# Minibinder variants against a bacterial anti-sigma factor antagonist

The target was a bacterial anti-sigma factor antagonist.

Target sequence: MNFIIAQDSNFTVIQSSIEKLDASNASDLKSELLLLNKSGVNSIILDLSKTRYCDSSGLSAILTANRLCKDTNGKFILCGLQENVAKMIRIAQLDKVLSISETITEAKSVLI

Starting binder sequence: SLEDLSPEQIDAKGKEIIARIMQAYKDGDKARQKRVGNEIPALFEVMSLKNLDNYFADFEKRLIELMAAMQ

Predicted structure:
């Protein structure tokens, strides 16, 4: 099991247990996010606090999730980024389009 | 818009962006470097939405190489 999903009335938290978010599991993340969005879940917090590594496949899944939430008038928030993952996002300039919080508590406060 | 481009046109746009950033860096034109850099996120987003994983990975690799060359 790669994800723990907890629904609140206004948003859904996805807590990833994946240490390396890469091609072996990014499609599973993308599929889960698509299913949630199709079921009406428009605001998502993705907690990557256990993820030590994220490659291009992982970034692509994150970008798809962000766009799906935006297109359905919700928000997508990343939280708990470790430094290597945060650096990858900055190099790709994706910090300009992604909402990033330090903690899950902070991420939840953005969605209120 | 980028969403109207073919996969080959998207790939060419990525290479164009890389070349334009390098040229702005060589010219010492930090404003142009930043302006062209602002095109990067939209291209990654289109590659993601169109499932162009190989182009996404290649563009990321070239961007990493570009950033290293500008150090």
């Amino acid at each position: 099991m790669n994800f723990i999903i907890a629904q609140d009335s206004n948003f859904t938290v996805i807590q990833s247990s994946i240490e390396k978010l890469d091609a072996s599991n990014a499609s599973d993340l993308k599929s889960e996010l698509l299913l949630l969005n199709k079921s009406g879940v428009n605001s998502i917090i993705l907690d990557l606090s256990k993820t030590r590594y994220c490659d291009s496949s992982g970034l692509s899944a994150i970008l798809t999730a962000n766009r799906l939430c935006k297109d359905t008038n919700g928000k997508f928030i990343l939280c708990g980024l470790q430094e290597n993952v945060a650096k990858m996002i900055r190099i790709a300039q994706l910090d300009k389009v992604l909402s990033i919080s330090e903690t899950i508590t902070e991420a939840k406060s953005v969605l209120i | 818009s980028l969403e109207d481009l073919s996969p080959e046109q998207i790939d060419a746009k990525g290479k164009e962006i890389i070349a334009r950033i390098m040229q702005a860096y060589k010219d010492g034109d930090k404003a142009r470097q930043k302006r062209v850099g602002n095109e990067i996120p939209a291209l990654f987003e289109v590659m993601s939405l169109k499932n162009l994983d190989n182009y996404f990975a290649d563009f990321e690799k070239r961007l990493i190489e570009l950033m290293a060359a500008m150090q």

Binding was not measured; all structures and outcomes described here were predicted by computation.

## Step 1: Phe56His, Ala57Gly, Glu60Thr

The predicted effect of Phe56His, Ala57Gly and Glu60Thr on binding, judged against the starting (parent) sequence, was a large reduction. In binder helix 3, Phe56 had packed against target Ser56, Leu59, Ser60 and Leu63, while Glu60 and, faintly, Ala57 met target Ser56. The variant had no reliable placement, possibly because histidine covers leucines poorly.

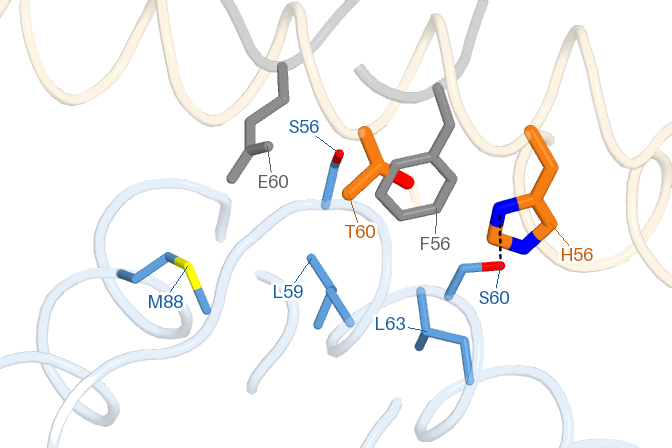
Phe56His and Glu60Thr (old side chains gray, new orange) beside target Ser56, Leu59, Ser60 and Leu63 (blue). These views use one predicted model apiece and draw its polar contacts as dashes; a bond that most other predictions lack is treated as absent in the text.

## Step 2: Gly37Asp, Pro41Gln, Ser48Lys

Gly37Asp, Pro41Gln and Ser48Lys gave a large loss in predicted affinity. In binder helix 2, Gly37 had grazed target Gln93 and Lys96, Pro41 had rested on both and on target Val97, and Ser48 had hydrogen-bonded to target Ser60 and Thr64. Larger side chains may have crowded this face, but the complex was too uncertain to tell.

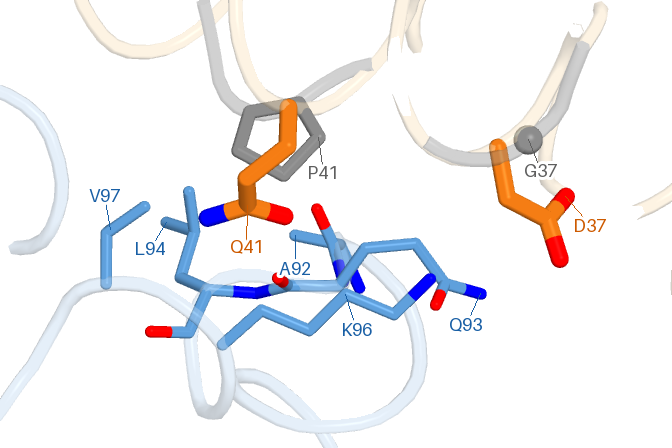
Pro41Gln and Gly37Asp, overlaid on the parent pose, near target Gln93, Lys96 and Val97.

## Step 3: Asn38Asp

In the predictions, Asn38Asp appeared neutral. This helix 2 residue exchanged a hydrogen bond to target Lys96 for a salt bridge, which may add little where water competes for both charges. The parent sequence was retained.

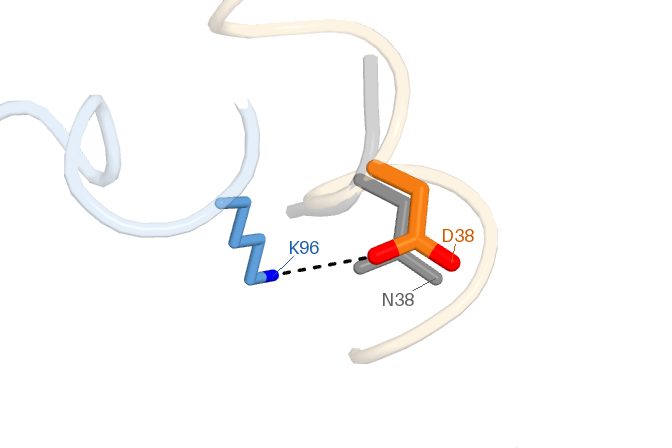
Asn38Asp beside target Lys96.

## Step 4: Glu3Lys, Asn38His, Phe44Pro

The binder bearing Glu3Lys, Asn38His and Phe44Pro was predicted to bind far worse than the parent sequence and could not be placed with confidence. Loop residue Glu3 had paired with target Arg67, Asn38 had bonded to target Lys96, and Phe44 had covered target Ala92 and Leu94. Charge repulsion and distortion of helix 2 by proline were both plausible causes.

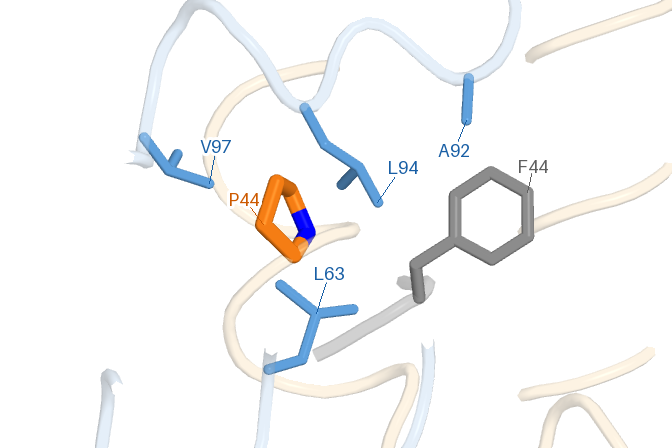
Phe44Pro, overlaid on the parent pose, near target Ala92 and Leu94.

## Step 5: Pro41Lys, Glu60Gln, Lys61Glu

In the Pro41Lys, Glu60Gln, Lys61Glu mutant, predicted binding was greatly diminished, leaving no well-defined complex. Binder Lys61 had lacked a stable contact, whereas Glu60 had touched target Ser56. Replacing the compact Pro41 put a long, positive side chain at a position facing target Lys96, which may have contributed.

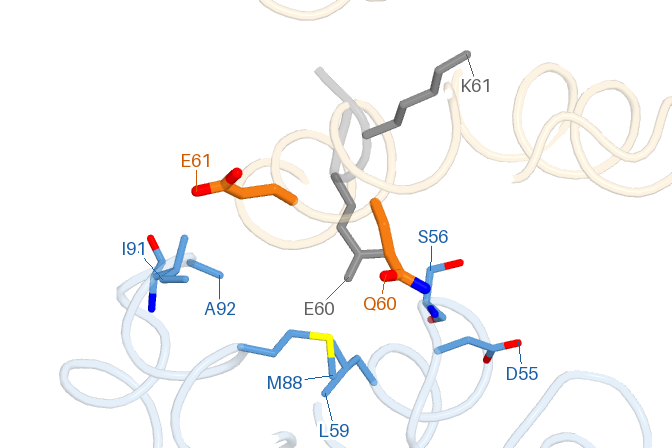
Glu60Gln and Lys61Glu with target Asp55, Ser56, Leu59 and Met88.

## Step 6: Gly37Gln, Pro41Gln, Asp53Ser

The computed effect of Gly37Gln, Pro41Gln and Asp53Ser was a large reduction in binding, with no dependable pose. Binder Asp53 had only brushed target Ser60. As in steps 2 and 5, Pro41 was lost, suggesting that its fit near target Val97 mattered, although it was never mutated alone.

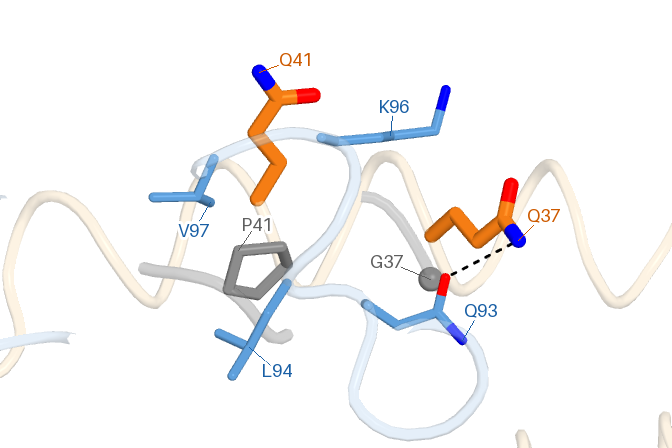
Pro41Gln and Gly37Gln near target Gln93, Leu94, Lys96 and Val97.

## Step 7: Phe44Tyr, Ser48Tyr, Glu60Thr

Phe44Tyr, Ser48Tyr and Glu60Thr brought a steep loss in expected affinity and left the binder's position uncertain. They added a hydroxyl where the binder had met nonpolar target Ala92 and Leu94, and shortened the side chain at target Ser56. A ring may also have been too bulky for the serine's site against target Ser60 and Thr64.

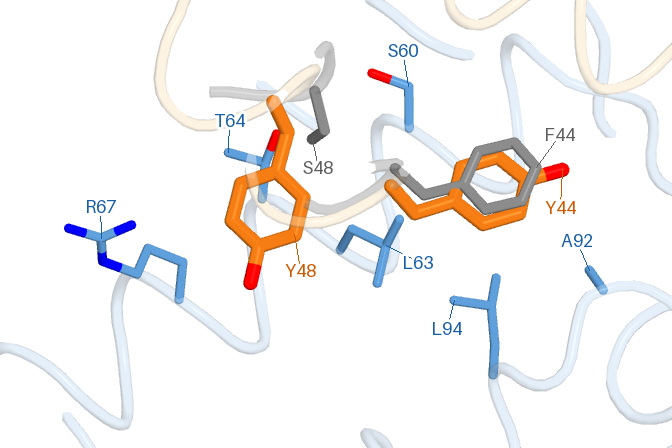
Ser48Tyr and Phe44Tyr near target Ser60, Thr64, Ala92 and Leu94.

## Step 8: Phe44Trp, Ser48Thr, Leu63Lys

As modelled, Phe44Trp, Ser48Thr and Leu63Lys appeared to compromise binding severely, and no credible arrangement emerged. Binder Phe44 and Leu63 had both contacted target Ala92, a nonpolar spot that may accept neither a larger ring nor a charge. Threonine kept a hydroxyl at position 48, but its effect could not be separated. The starting sequence remained the parent.

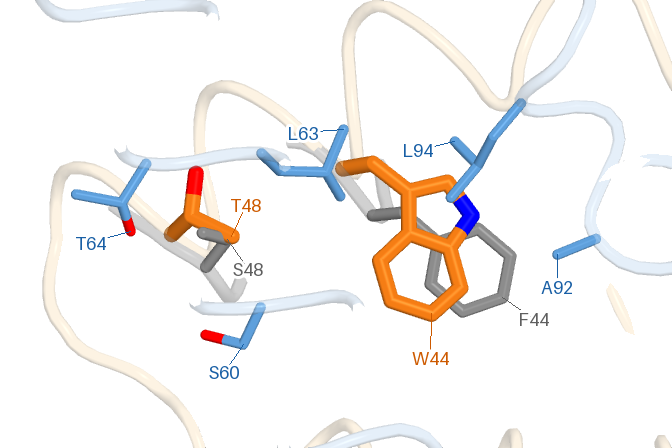
Ser48Thr and Phe44Trp near target Ser60, Leu63, Thr64, Ala92 and Leu94.

## Step 9: Phe44Leu

The binder bearing Phe44Leu was predicted to bind better than the parent sequence and replaced it. The pose shifted, and residue 44 traded packing on target Ala92 and Leu94 for a backbone hydrogen bond to target Arg67. Binder Tyr25 gained hydrogen bonds to target Gln93 and the Ile91 backbone, while Glu3 and Asn38 lost their bonds to target Arg67 and Lys96. The smaller side chain may have let the binder settle differently.

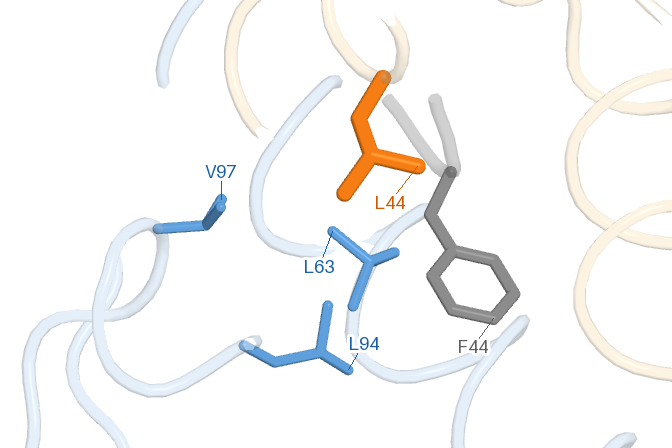
Phe44Leu, with the old binder overlaid on the new pose, near target Leu63, Leu94 and Val97.

## Step 10: Met47Trp, Asp53Glu, Phe59Trp

In the Met47Trp, Asp53Glu, Phe59Trp mutant, computed binding was sharply diminished. Residue 47 kept its backbone bond to target Arg67, and residue 53 its salt bridge to target Lys30. In helix 3, however, Trp59 touched target Ala92 but no longer Ile91, and binder Tyr25 lost its hydrogen bonds. Extra bulk may have disturbed the fit around target Ile91.

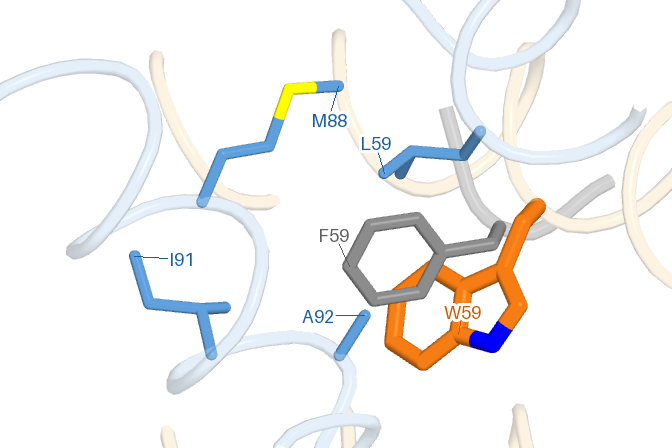
Phe59Trp near target Leu59, Met88, Ile91 and Ala92.

## Step 11: Leu52Asn, Phe56Thr, Leu63Ala

The predicted effect of Leu52Asn, Phe56Thr and Leu63Ala on binding was a large reduction, without a trustworthy pose. Binder Phe56 had reached target Leu59, Leu63 and Leu94, binder Leu63 had met target Met88, and loop residue Leu52 had made only glancing contacts. Together the mutations probably removed too much hydrophobic surface.

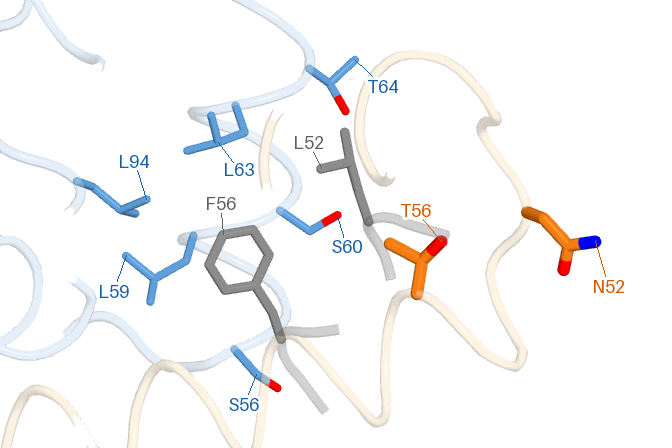
Phe56Thr and Leu52Asn, overlaid on the parent pose, near target Leu59, Ser60, Leu63 and Thr64.

## Step 12: Ile21Leu, Leu44Ala, Phe56Tyr

Ile21Leu, Leu44Ala and Phe56Tyr made no real difference to predicted affinity and were not kept. Residue 21 in helix 1 left target Gln93, Ala44 only skimmed the target, and Tyr56 kept the phenylalanine's contacts except target Leu94. In the shifted pose, restored bonds from binder Glu3 and Asn38 may have offset those lost by Tyr25.

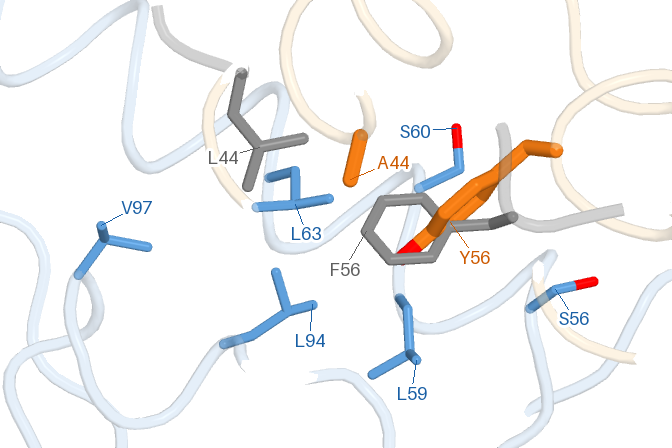
Phe56Tyr and Leu44Ala near target Ser56, Leu59, Ser60, Leu63 and Leu94.

## Step 13: Leu44Glu

In the calculations, Leu44Glu appeared neutral. Glu44 kept the backbone bond, formed salt bridges with target Arg67 and Lys70, and lay against target Val97, but binder Tyr25 lost its hydrogen bonds. The nearby positive charges may explain why an acid was tolerated. Leu44 stayed in the parent sequence.

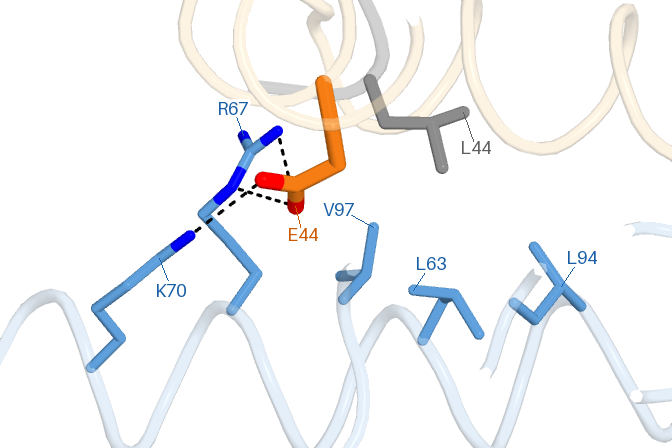
Leu44Glu near target Arg67, Lys70 and Val97.

## Step 14: Tyr25Glu, Asn38Glu, Leu44Val

The binder bearing Tyr25Glu, Asn38Glu and Leu44Val was expected to bind better than the parent sequence, and all three were carried forward. Val44 packed against target Leu63 instead of bonding to Arg67. Residue 25 gave up target Ile91 and Gln93, and neither new glutamate held a stable contact. The binder moved, bringing Ile40 onto target Ala92, Pro41 onto target Gln93 and Glu3 back to target Arg67.

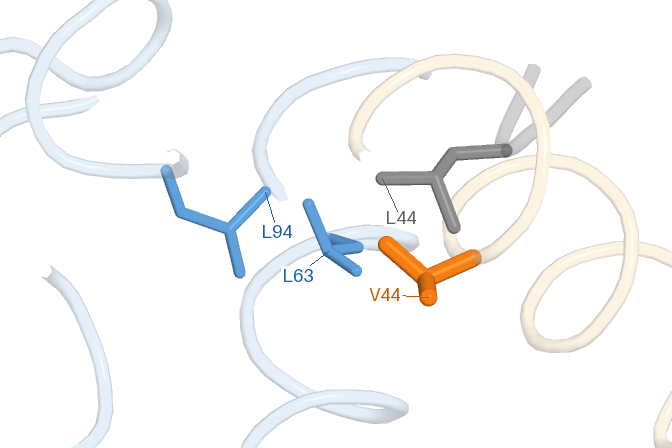
Leu44Val, with the old binder overlaid on the new pose, near target Leu63 and Leu94.

## Step 15: Ser48Val

In the Ser48Val mutant, predicted binding was greatly diminished. Valine kept the contacts with target Ser60 and Leu63 and added target Leu59, but the backbone bond to target Lys30 disappeared. As the pose changed, binder Ile40 left target Ala92 and Pro41 left target Leu94 and Val97. In this background, the branched side chain may have unseated helix 2.

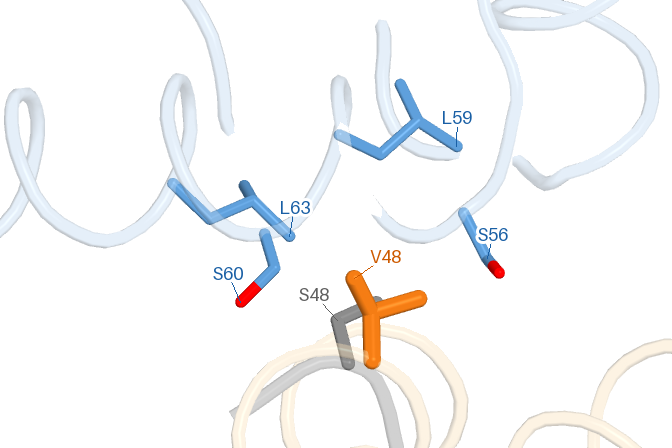
Ser48Val, with the old binder overlaid on the new pose, near target Leu59, Ser60 and Leu63.

## Step 16: Glu38Asn

The modelled effect of Glu38Asn on binding was a reduction, so Glu38 was kept. The contacts did not explain this: neither side chain steadily touched the target, and binder Ser48 even gained a hydrogen bond to target Thr64. Longer-range attraction to target Lys96 was conceivable, although aspartate had offered no advantage in step 3.

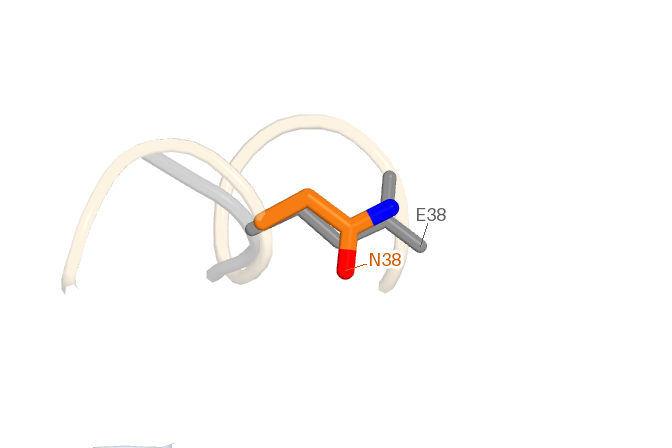
Glu38Asn, with no target residue close enough to be drawn.

## Step 17: Val44Leu, Ser48Val, Glu60Met

Val44Leu, Ser48Val and Glu60Met gave a gain in predicted affinity and entered the parent sequence. Residue 44 moved from target Leu63 to Leu94, and Val48 lay against target Leu63 and Thr64. Met60 gave up the glutamate's hydrogen bonds to target Ser56 but reached target Leu59 and Ala92, a patch plausibly suited to a flexible, nonpolar chain. Since Ser48Val alone had fared badly, one or both accompanying mutations apparently accommodated or outweighed it.

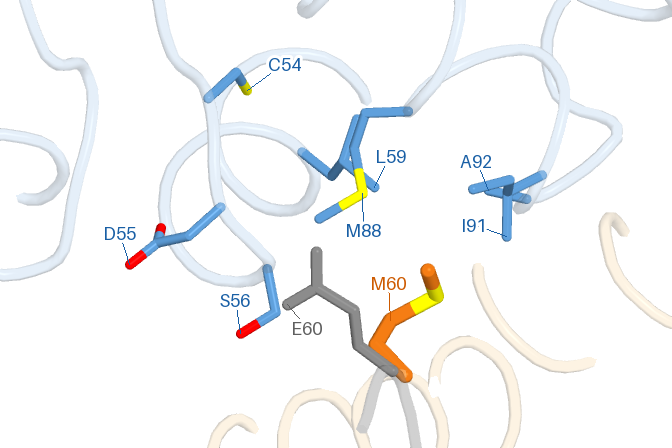
Glu60Met near target Ser56, Leu59, Met88 and Ala92.

## Step 18: Glu3Asp, Val48Asp, Phe56Thr

In the predictions, Glu3Asp, Val48Asp and Phe56Thr appeared to weaken binding greatly, and they were not kept. The binder shifted, Asp3 and Thr56 made no lasting contacts, and Asp48 merely grazed target Arg67. Losing the ring over target Leu59 and introducing a charge at a site facing target Leu63 probably mattered more than the peripheral loop mutation.

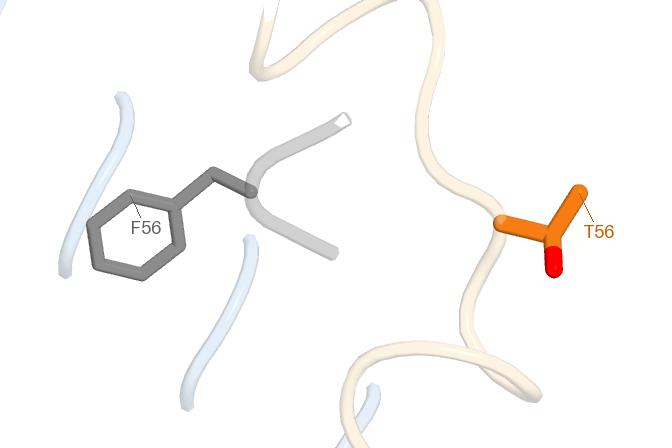
Phe56Thr, with the old binder overlaid on the new pose and no target residue near enough to show.

## Final sequence and interface preferences

The best design came from step 17 and was predicted to bind far better than the start. It carried Tyr25Glu, Asn38Glu, Phe44Leu, Ser48Val and Glu60Met, and its interface was modelled with confidence.

Final binder sequence: SLEDLSPEQIDAKGKEIIARIMQAEKDGDKARQKRVGEEIPALLEVMVLKNLDNYFADFMKRLIELMAAMQ

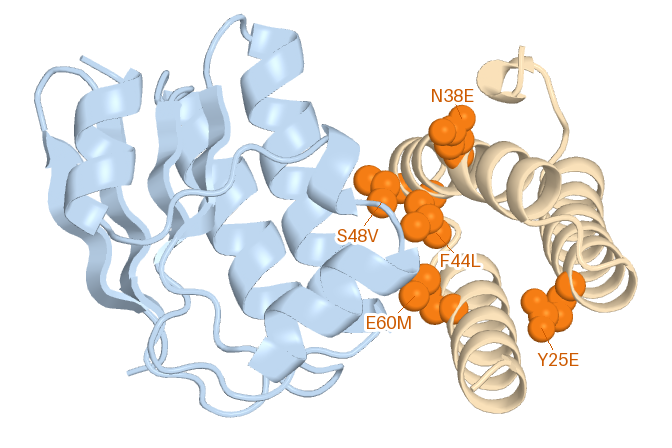
The final complex, with the target pale blue, the binder pale orange and side chains differing from the start as orange spheres.

The predictions favored a largely nonpolar face on binder helices 2 and 3. On helix 2, Ile40 and Pro41 covered target Ala92, Gln93 and Val97, Leu44 met target Leu94, Val48 met target Leu63 and Thr64, and Leu49 lay along target Arg67. On helix 3, Phe56 and Met60 shared target Ser56 and Leu59, while binder Leu63 and Ile64 reached target Ile91 and Met88. Acidic residues complemented this face: Glu45 paired with target Lys70, Asp53 paired with target Lys30, and Glu38 was preferred to asparagine despite lacking a steady contact.

The favored designs kept proline at binder position 41 and an aromatic ring at 56. Position 44 tolerated several side chains smaller than phenylalanine, and position 48 suited serine, or valine when accompanied by Leu44 and Met60. The predictions argued against long polar residues at 41, proline or larger rings at 44, bulk or charge at 48, histidine or threonine at 56, tryptophan at 59 and loss of leucine at 63, although each was tested only alongside other mutations.